Fitting a nanobody to a helical face of an Aspergillus protein

The surface this nanobody covers is mostly helical, with a loop along one edge. Greasy side chains sit in its middle, and lysine and arginine bring positive charge around them. The target is a fungal-specific transcription factor domain-containing protein from Aspergillus subgenus Circumdati, and the sequence used here may be only one domain of it. Nothing described here was made or tested in a laboratory: the structures and the binding outcomes are all computed.

Target sequence: MAIRHGALPSINHSGRVYQGLRSEILMDTMTSAMYRLLFMEFEKGSIAEAIRLGLMAFSSHVFLQWHDNPQSYPRLSETYRDCLRSLKSLSGVSSHIMLWLLMAGAISVFNDSDDDWLKPWLRANAQLCNVNSWAAMRDSMESFLWIGVVHDQPGKDVFESAMLRRPPELYVPDI
Starting nanobody sequence: QVQLVESGGGLVQPGRSLRLSCAASGYDISSKWMAWYRQAPGKQRELVASIDDDSDAEYADSVKGRFTISRDNGKNTVYLQMNSLKPEDTAVYYCNVLDEPYWGQGTQVTVSS

A model of the two together, with the target as the first chain:
Amino acid sequence: MAIRHGALPSINHSGRVYQGLRSEILMDTMTSAMYRLLFMEFEKGSIAEAIRLGLMAFSSHVFLQWHDNPQSYPRLSETYRDCLRSLKSLSGVSSHIMLWLLMAGAISVFNDSDDDWLKPWLRANAQLCNVNSWAAMRDSMESFLWIGVVHDQPGKDVFESAMLRRPPELYVPDI
Amino acid sequence: QVQLVESGGGLVQPGRSLRLSCAASGYDISSKWMAWYRQAPGKQRELVASIDDDSDAEYADSVKGRFTISRDNGKNTVYLQMNSLKPEDTAVYYCNVLDEPYWGQGTQVTVSS
């Protein structure tokens, strides 16, 4: 985890020259990783393709925080959304992997217009993984890939929003 | 009033099969994520399987390959086909809309030799 103490560099940050040198090396490394992910070839709708796109979404979020000018990701968002939906027809996908993929998208490339499909799916996989608290979710995310100083607050916001209990419908059979 | 009534439980030997049914009344399940949960004595209730409104299913690791959740929206009913049952599957099984806080009586499944 090489970015715990970094802020994203900006073109106007003369006062960040010292952090800029380390931020430039980290940014070059992430840019190289992004190019490698872009050129990987996996079958459309496969778990490997979903992981590739999830890593791209994850990396793009971290990368753009350092530029202090986040950009919309409509092509990545749409491609990732479609790929994730294709996973529903696959057997054998681990709920722990699915939970990471959903959270990675939720904190990066997805927005409120995705809530109708994303939040129930997050809730289902959180339950399948026995994740009942933000602490448990964070532990699960950290077992894969998670950068606390960047992702804890947006991740907690997503967790609390997705786990909001709806008012119960009247369901009172007398036993 | 909304009711979800589970049935199909029983006492069976290991390796055998059971099919649970969940009939809904007063509530249209066709647009809802439906789920089967189970609770063994002294343990917390856990999600076993879920099925979304497009009939795509997800399963807990402990039951993958053995259990199949399905839905028949025309009968407003959800099913759980349980194959290759193990003593560890012994529990009260509950059907519900995903994340609804109120629970019915469930149906008892006991797997013992």

In the starting model, the center of the contact is the binder's W33, in CDR1, which rests against the target's P120, W121 and A124. The framework residue L47 adds to this greasy patch by touching A124, Q127 and L128, and Y37 hydrogen-bonds to Q127. In CDR2, D52 forms a salt bridge with K88. In CDR3, L98 sits against A124 and D99 pairs with R123. One feature looks awkward: the binder's E100 lies near the target's E169, and both are negative.

The first mutant carries two substitutions, E to Y at position 58 in CDR2 and E to M at position 100 in CDR3. E58 hydrogen-bonds to W121 and N125, while E100 has only that uneasy closeness to E169. The mutant ranks far worse, and the starting design remains the best design so far. The model gives no dependable placement for the new side chains, so the contacts can't explain the result, and the pair of changes can't be separated.

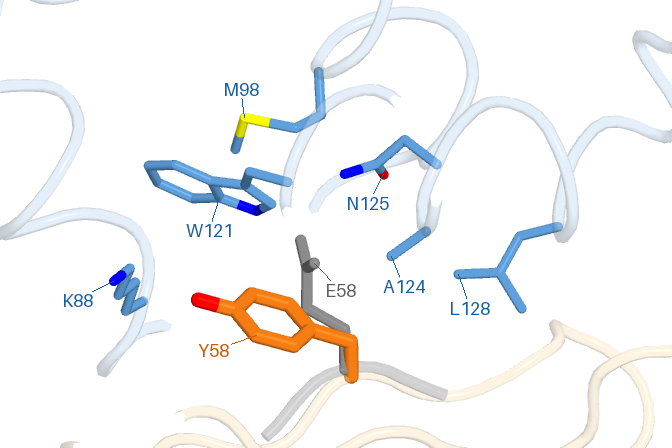
Close-up of E58Y, with the old side chain in gray, the new one in orange and target residues including W121, N125 and L128 in blue. These views use one predicted model apiece and draw its polar contacts as dashes; some don't hold up in repeat predictions, and the text doesn't count them.

The next mutant changes Y to L at position 59 in CDR2 and L to V at position 98 in CDR3. Y59 only grazes S95 and L128, but L98 lies against A124 in the greasy part of the surface. This pair also ranks far worse and is set aside. Again the predicted placement is too uncertain to read. Valine is smaller than leucine and may fill the space near A124 less well, but the loss of the Y59 ring could matter just as much.

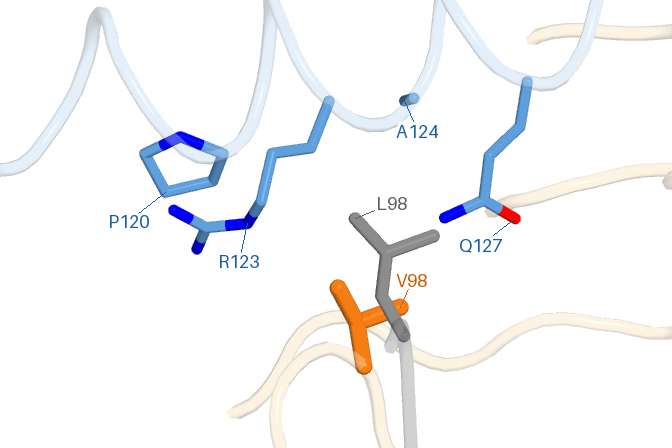
Close-up of L98V, laid onto the earlier design's pose, near the target's P120, R123, A124 and Q127.

A single substitution follows: W to V at position 33. The tryptophan is the large CDR1 side chain resting on P120, W121 and A124. Without it the design ranks far worse, so W33 stays. No trustworthy pose comes with the valine, but here only one residue has changed. The likely reason is size: valine is greasy too, yet it offers far less surface than tryptophan and has no aromatic ring.

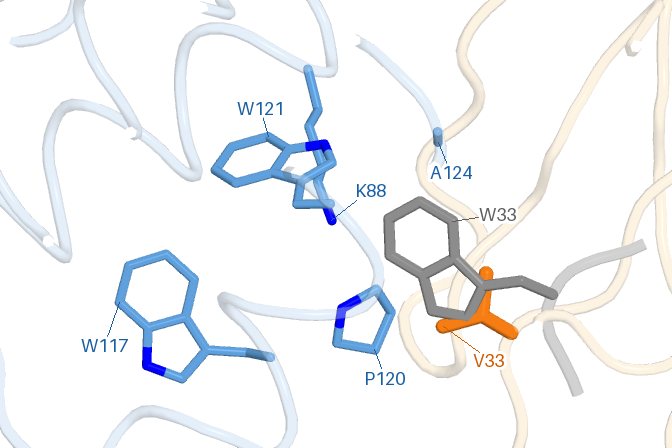
Close-up of W33V, with the target's K88, W117, P120, W121 and A124.

Position 58 comes up again, this time alone, as E to L. The glutamate's hydrogen bonds to W121 and N125 can't be made by a leucine side chain. Even so, the mutant ranks better and becomes the best design so far. L58 now rests against L128, and the whole pose shifts a little, bringing W33 against K88 and D99 against P120. A plausible reading is that a greasy side chain suits the ground beside L128 better than a charged one, which must give up water to sit there.

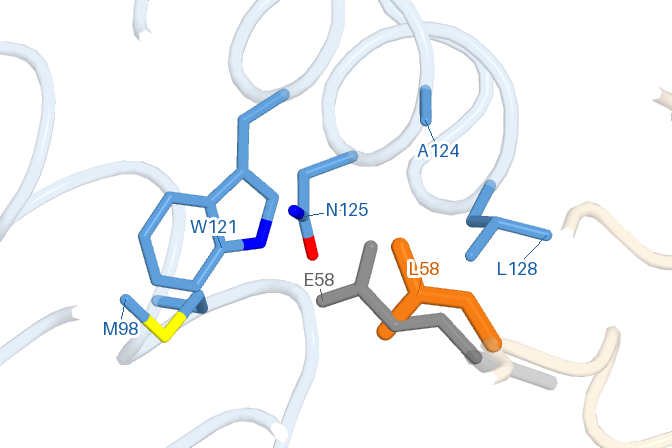
Close-up of E58L, with the target's W121, A124, N125 and L128 among the residues drawn.

Two substitutions are then made on that design: D to E at position 53 in CDR2, and E to Y at position 100. D53 has no steady contact with the target, and in the shifted pose E100 merely skims R165. The mutant ranks better and is carried forward as the best design so far. E53 still touches nothing steadily, while Y100 lies against L170. Y27 also reaches L170, D99 settles against R123, and P101 meets P167, although D99 gives up P120. The tyrosine's broad, partly greasy ring probably suits L170 better than a charge does, though the two changes were not tried separately.

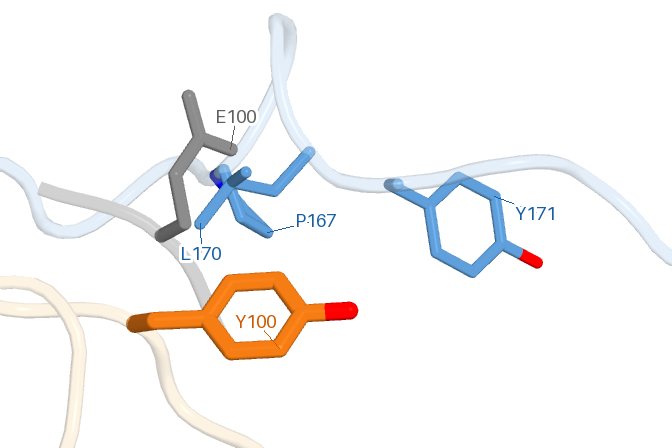
Close-up of E100Y, with the old binder laid onto the new pose, beside the target's P167, L170 and Y171.

The tip of CDR3 changes next, with D to G at position 99 and P to K at position 101. D99 holds a salt bridge with R123 and a hydrogen bond to Q127, and P101 rests on P167. The mutant ranks about the same, so the best design so far is kept. G99 has no side chain to replace those polar contacts and comes only lightly near R123 and P167. K101 ends up close to R166, positive beside positive, while L98 gains contact with R123. Perhaps the salt bridge is worth little overall, since both partners must shed water to form it, but the second change blurs that reading.

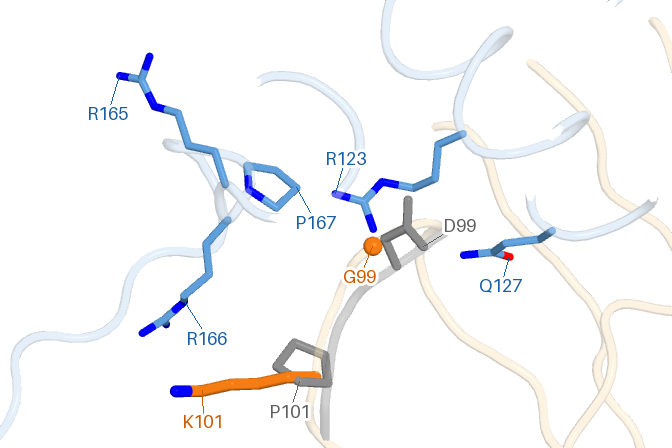
Close-up of D99G and P101K, with the target's R123, Q127, R165, R166 and P167.

Position 101 is then changed alone, P to E, in a neighborhood rich in arginine. The proline's contact is with P167. This mutant also ranks about the same and is not adopted. E101 does form a salt bridge with R165, as opposite charges should, but the pose moves: Y27 and Y100 both leave L170, and D99 no longer rests against R123. The new charge pair may simply be paid for by the lost packing.

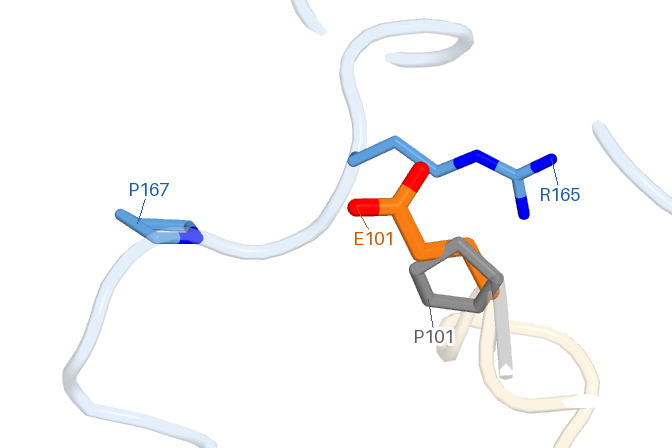
Close-up of P101E, near the target's R165 and P167.

A triple mutant brings S to G at position 55 in CDR2, Y to E at position 100 and P to I at position 101. S55 touches nothing steadily, Y100 lies on L170, and P101 on P167. The outcome is about the same, and the best design so far stands. E100 keeps a contact with L170 and its side chain hydrogen-bonds to the backbone of E169, while I101 and G55 have no steady contact. That hydrogen bond may help make up for the missing ring, so a glutamate can be tolerated here in this setting.

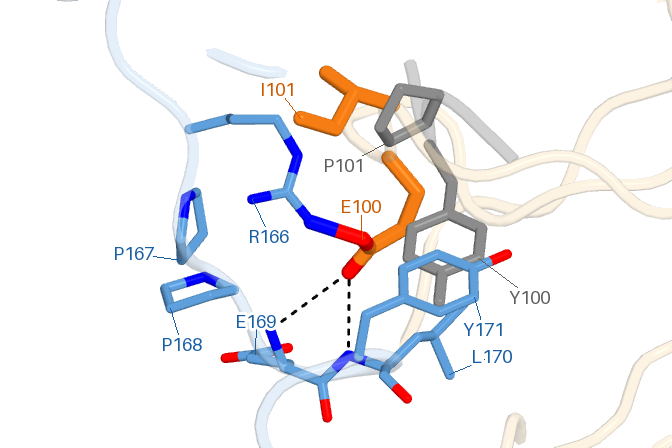
Close-up of Y100E and P101I, with the target's R166, P167, P168, E169, L170 and Y171.

The same S to G change at position 55 is also made by itself. The serine has no steady partner on the target, and neither does the glycine. The mutant ranks about the same, so it is not carried forward. P101 loses its contact with P167 in this model, with no visible effect on the ranking. A small side chain facing away from the target has little to lose.

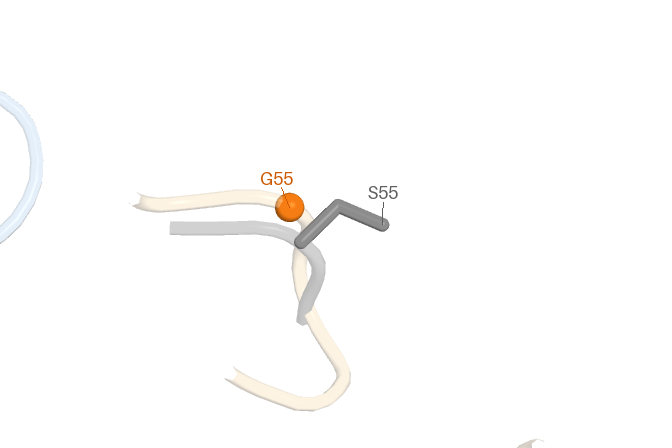
Close-up of S55G, where no target residue is close enough to be drawn.

Position 100 now gets a single substitution, Y to T, which puts a small polar side chain where the ring rests on L170. This mutant ranks far worse, and Y100 is retained. T100 just brushes R166, the pose shifts, and L98 and P101 lose their contacts with A124 and P167. Threonine is probably too short to hold on to L170, whereas both tyrosine and glutamate kept a contact there.

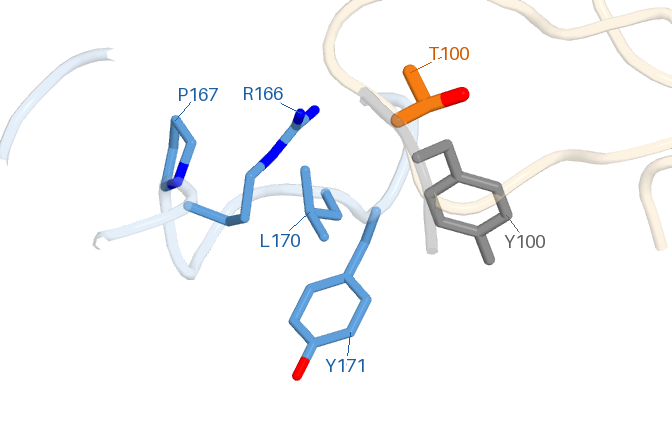
Close-up of Y100T, with the target's R166, P167, L170 and Y171.

Another pair combines D to T at position 28 in CDR1 with L to E at position 58, restoring the original glutamate there. D28 has no steady contact, and L58 rests on L128. The mutant ranks far worse and is dropped. T28 still touches nothing steadily. E58 regains its hydrogen bonds to W121 and N125 and lies against W121, and the side chain of K64 hydrogen-bonds to the backbone of V93. More polar contacts, then, do not guarantee a better prediction. Burying a charge in a greasy spot may cost more than those bonds return, though D28T may also contribute.

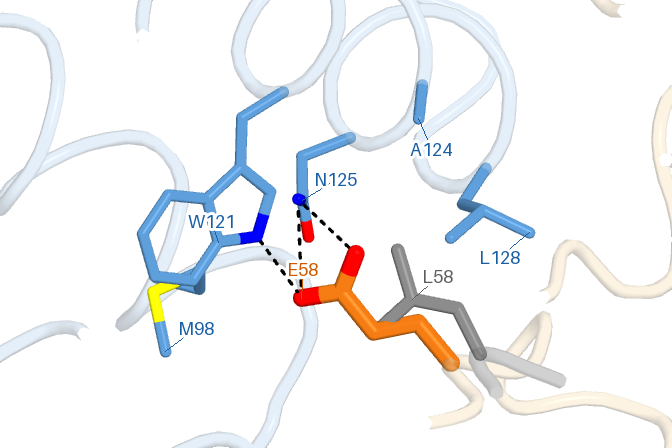
Close-up of L58E, with the target's W121, A124, N125 and L128 among the residues drawn.

Three substitutions come together in the next mutant: D to Y at position 56, L to Y at position 58, and Y to V at position 102. D56 lies against K88, L58 against L128, and Y102 has no steady contact. The result is about the same, leaving the best design so far in place. Y56 covers K88 and S89, and Y58 turns to W121, but W33 loses K88 and P101 loses P167. Tyrosine at 58 may find a workable alternative in the aromatic W121, although three simultaneous changes could be hiding opposite effects.

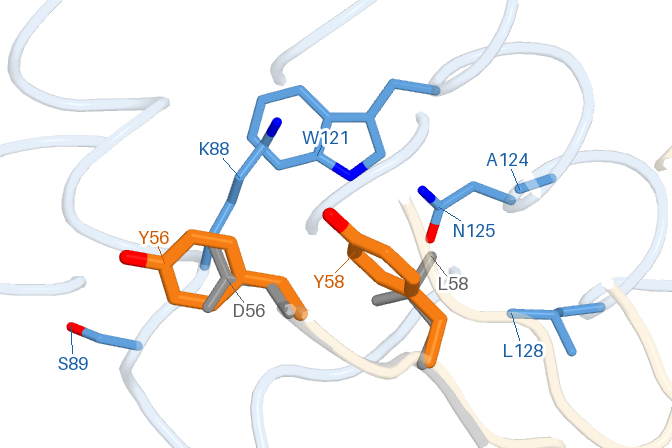
Close-up of L58Y and D56Y, with the target's K88, S89, W121, A124, N125 and L128.

The greasy center is altered next, with W to F at position 33 and L to W at position 98. W33 now touches K88, P120, W121 and A124, and L98 touches P120 and A124. Swapping the bulk around this way ranks far worse, so both original residues stay. The model can't place the new pair with confidence. A phenylalanine may be too small for the site of W33, or a tryptophan too large for that of L98, and this mutant can't tell the two apart.

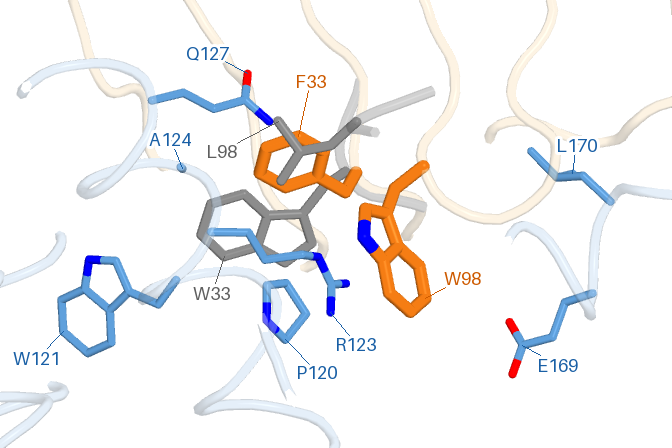
Close-up of L98W and W33F, laid onto the earlier design's pose, near target residues including P120, W121, A124 and L170.

A very modest change follows, L to V at position 58. Both side chains are greasy, and the leucine rests on L128. Yet the mutant ranks far worse, and L58 is kept. The valine's placement is unreliable, so its contacts say little. Its shorter side chain may not reach L128 well, which would mean that greasiness alone is not enough at this position.

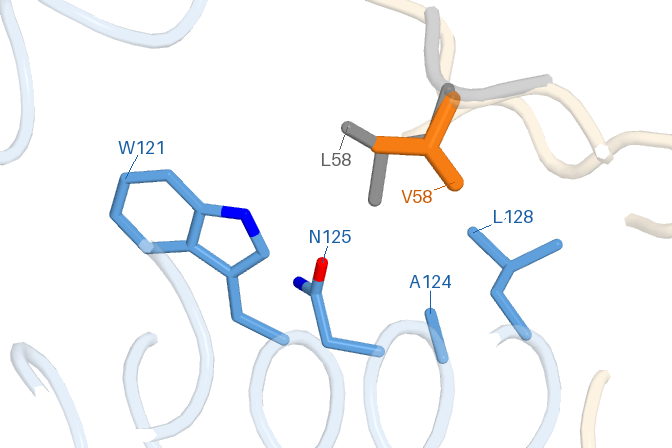
Close-up of L58V, with the target's W121, A124, N125 and L128.

Another triple mutant changes G to H at position 26 and D to S at position 28, both in CDR1, along with D to G at position 99. The first two have no steady contact, while D99 has its salt bridge with R123 and hydrogen bond to Q127. The mutant ranks better and becomes the best design so far. H26 and S28 still touch nothing steadily, and G99 only skims R123 and P167. L98 gains R123 and Y102 gains L170, while P101 leaves P167. Removing the aspartate may let its neighbors settle more closely, but the contacts don't show which of the three changes matters.

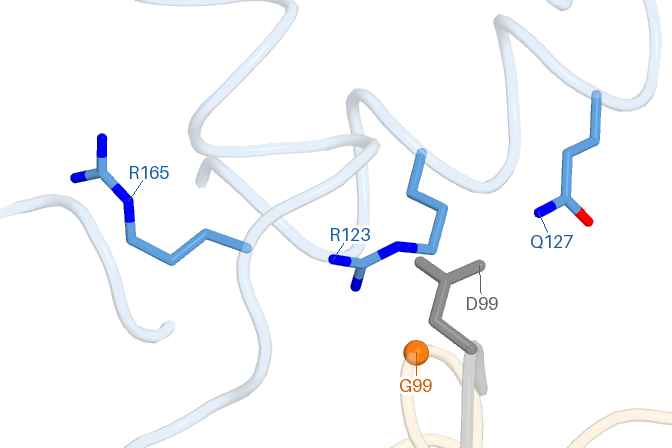
Close-up of D99G, with the target's R123, Q127 and R165.

That mutant is the overall best, and it is predicted to bind far better than the starting design. Its modelled interface deserves only moderate confidence.

Final nanobody sequence: QVQLVESGGGLVQPGRSLRLSCAASHYSISSKWMAWYRQAPGKQRELVASIDEDSDALYADSVKGRFTISRDNGKNTVYLQMNSLKPEDTAVYYCNVLGYPYWGQGTQVTVSS

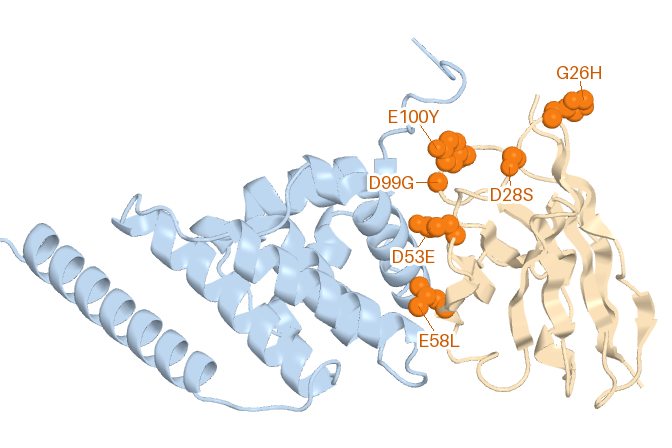
The whole final complex, with the target in pale blue, the binder in pale orange and the side chains that differ from the start as orange spheres.

What does this target want from a binder? The predictions favor a large aromatic anchor at position 33, where W33 covers K88, P120, W121 and A124. Valine there ranks far worse, and so does phenylalanine when paired with L98W. At position 98, leucine is the safest choice, though its replacements were only tried alongside other changes.

Position 58 favors a greasy side chain long enough to reach L128. Leucine does best, valine fails badly, tyrosine holds level in one combination, and glutamate is best avoided despite its hydrogen bonds. Position 100 favors a side chain that can keep hold of L170: tyrosine serves well, glutamate is tolerated in one combination, and threonine should be avoided.

The rest of CDR3 is more forgiving. Position 101 accepts several kinds of side chain without a clear gain, and the salt bridge from D99 to R123 appears dispensable. Y37, L47 and D52 keep their contacts with Q127, the greasy patch and K88 throughout the starting and final models, but they were never varied, so their importance is untested. Overall, the predictions favor well-fitted greasy and aromatic contacts over extra polar ones, and they warn against trimming the side chains that fill the center.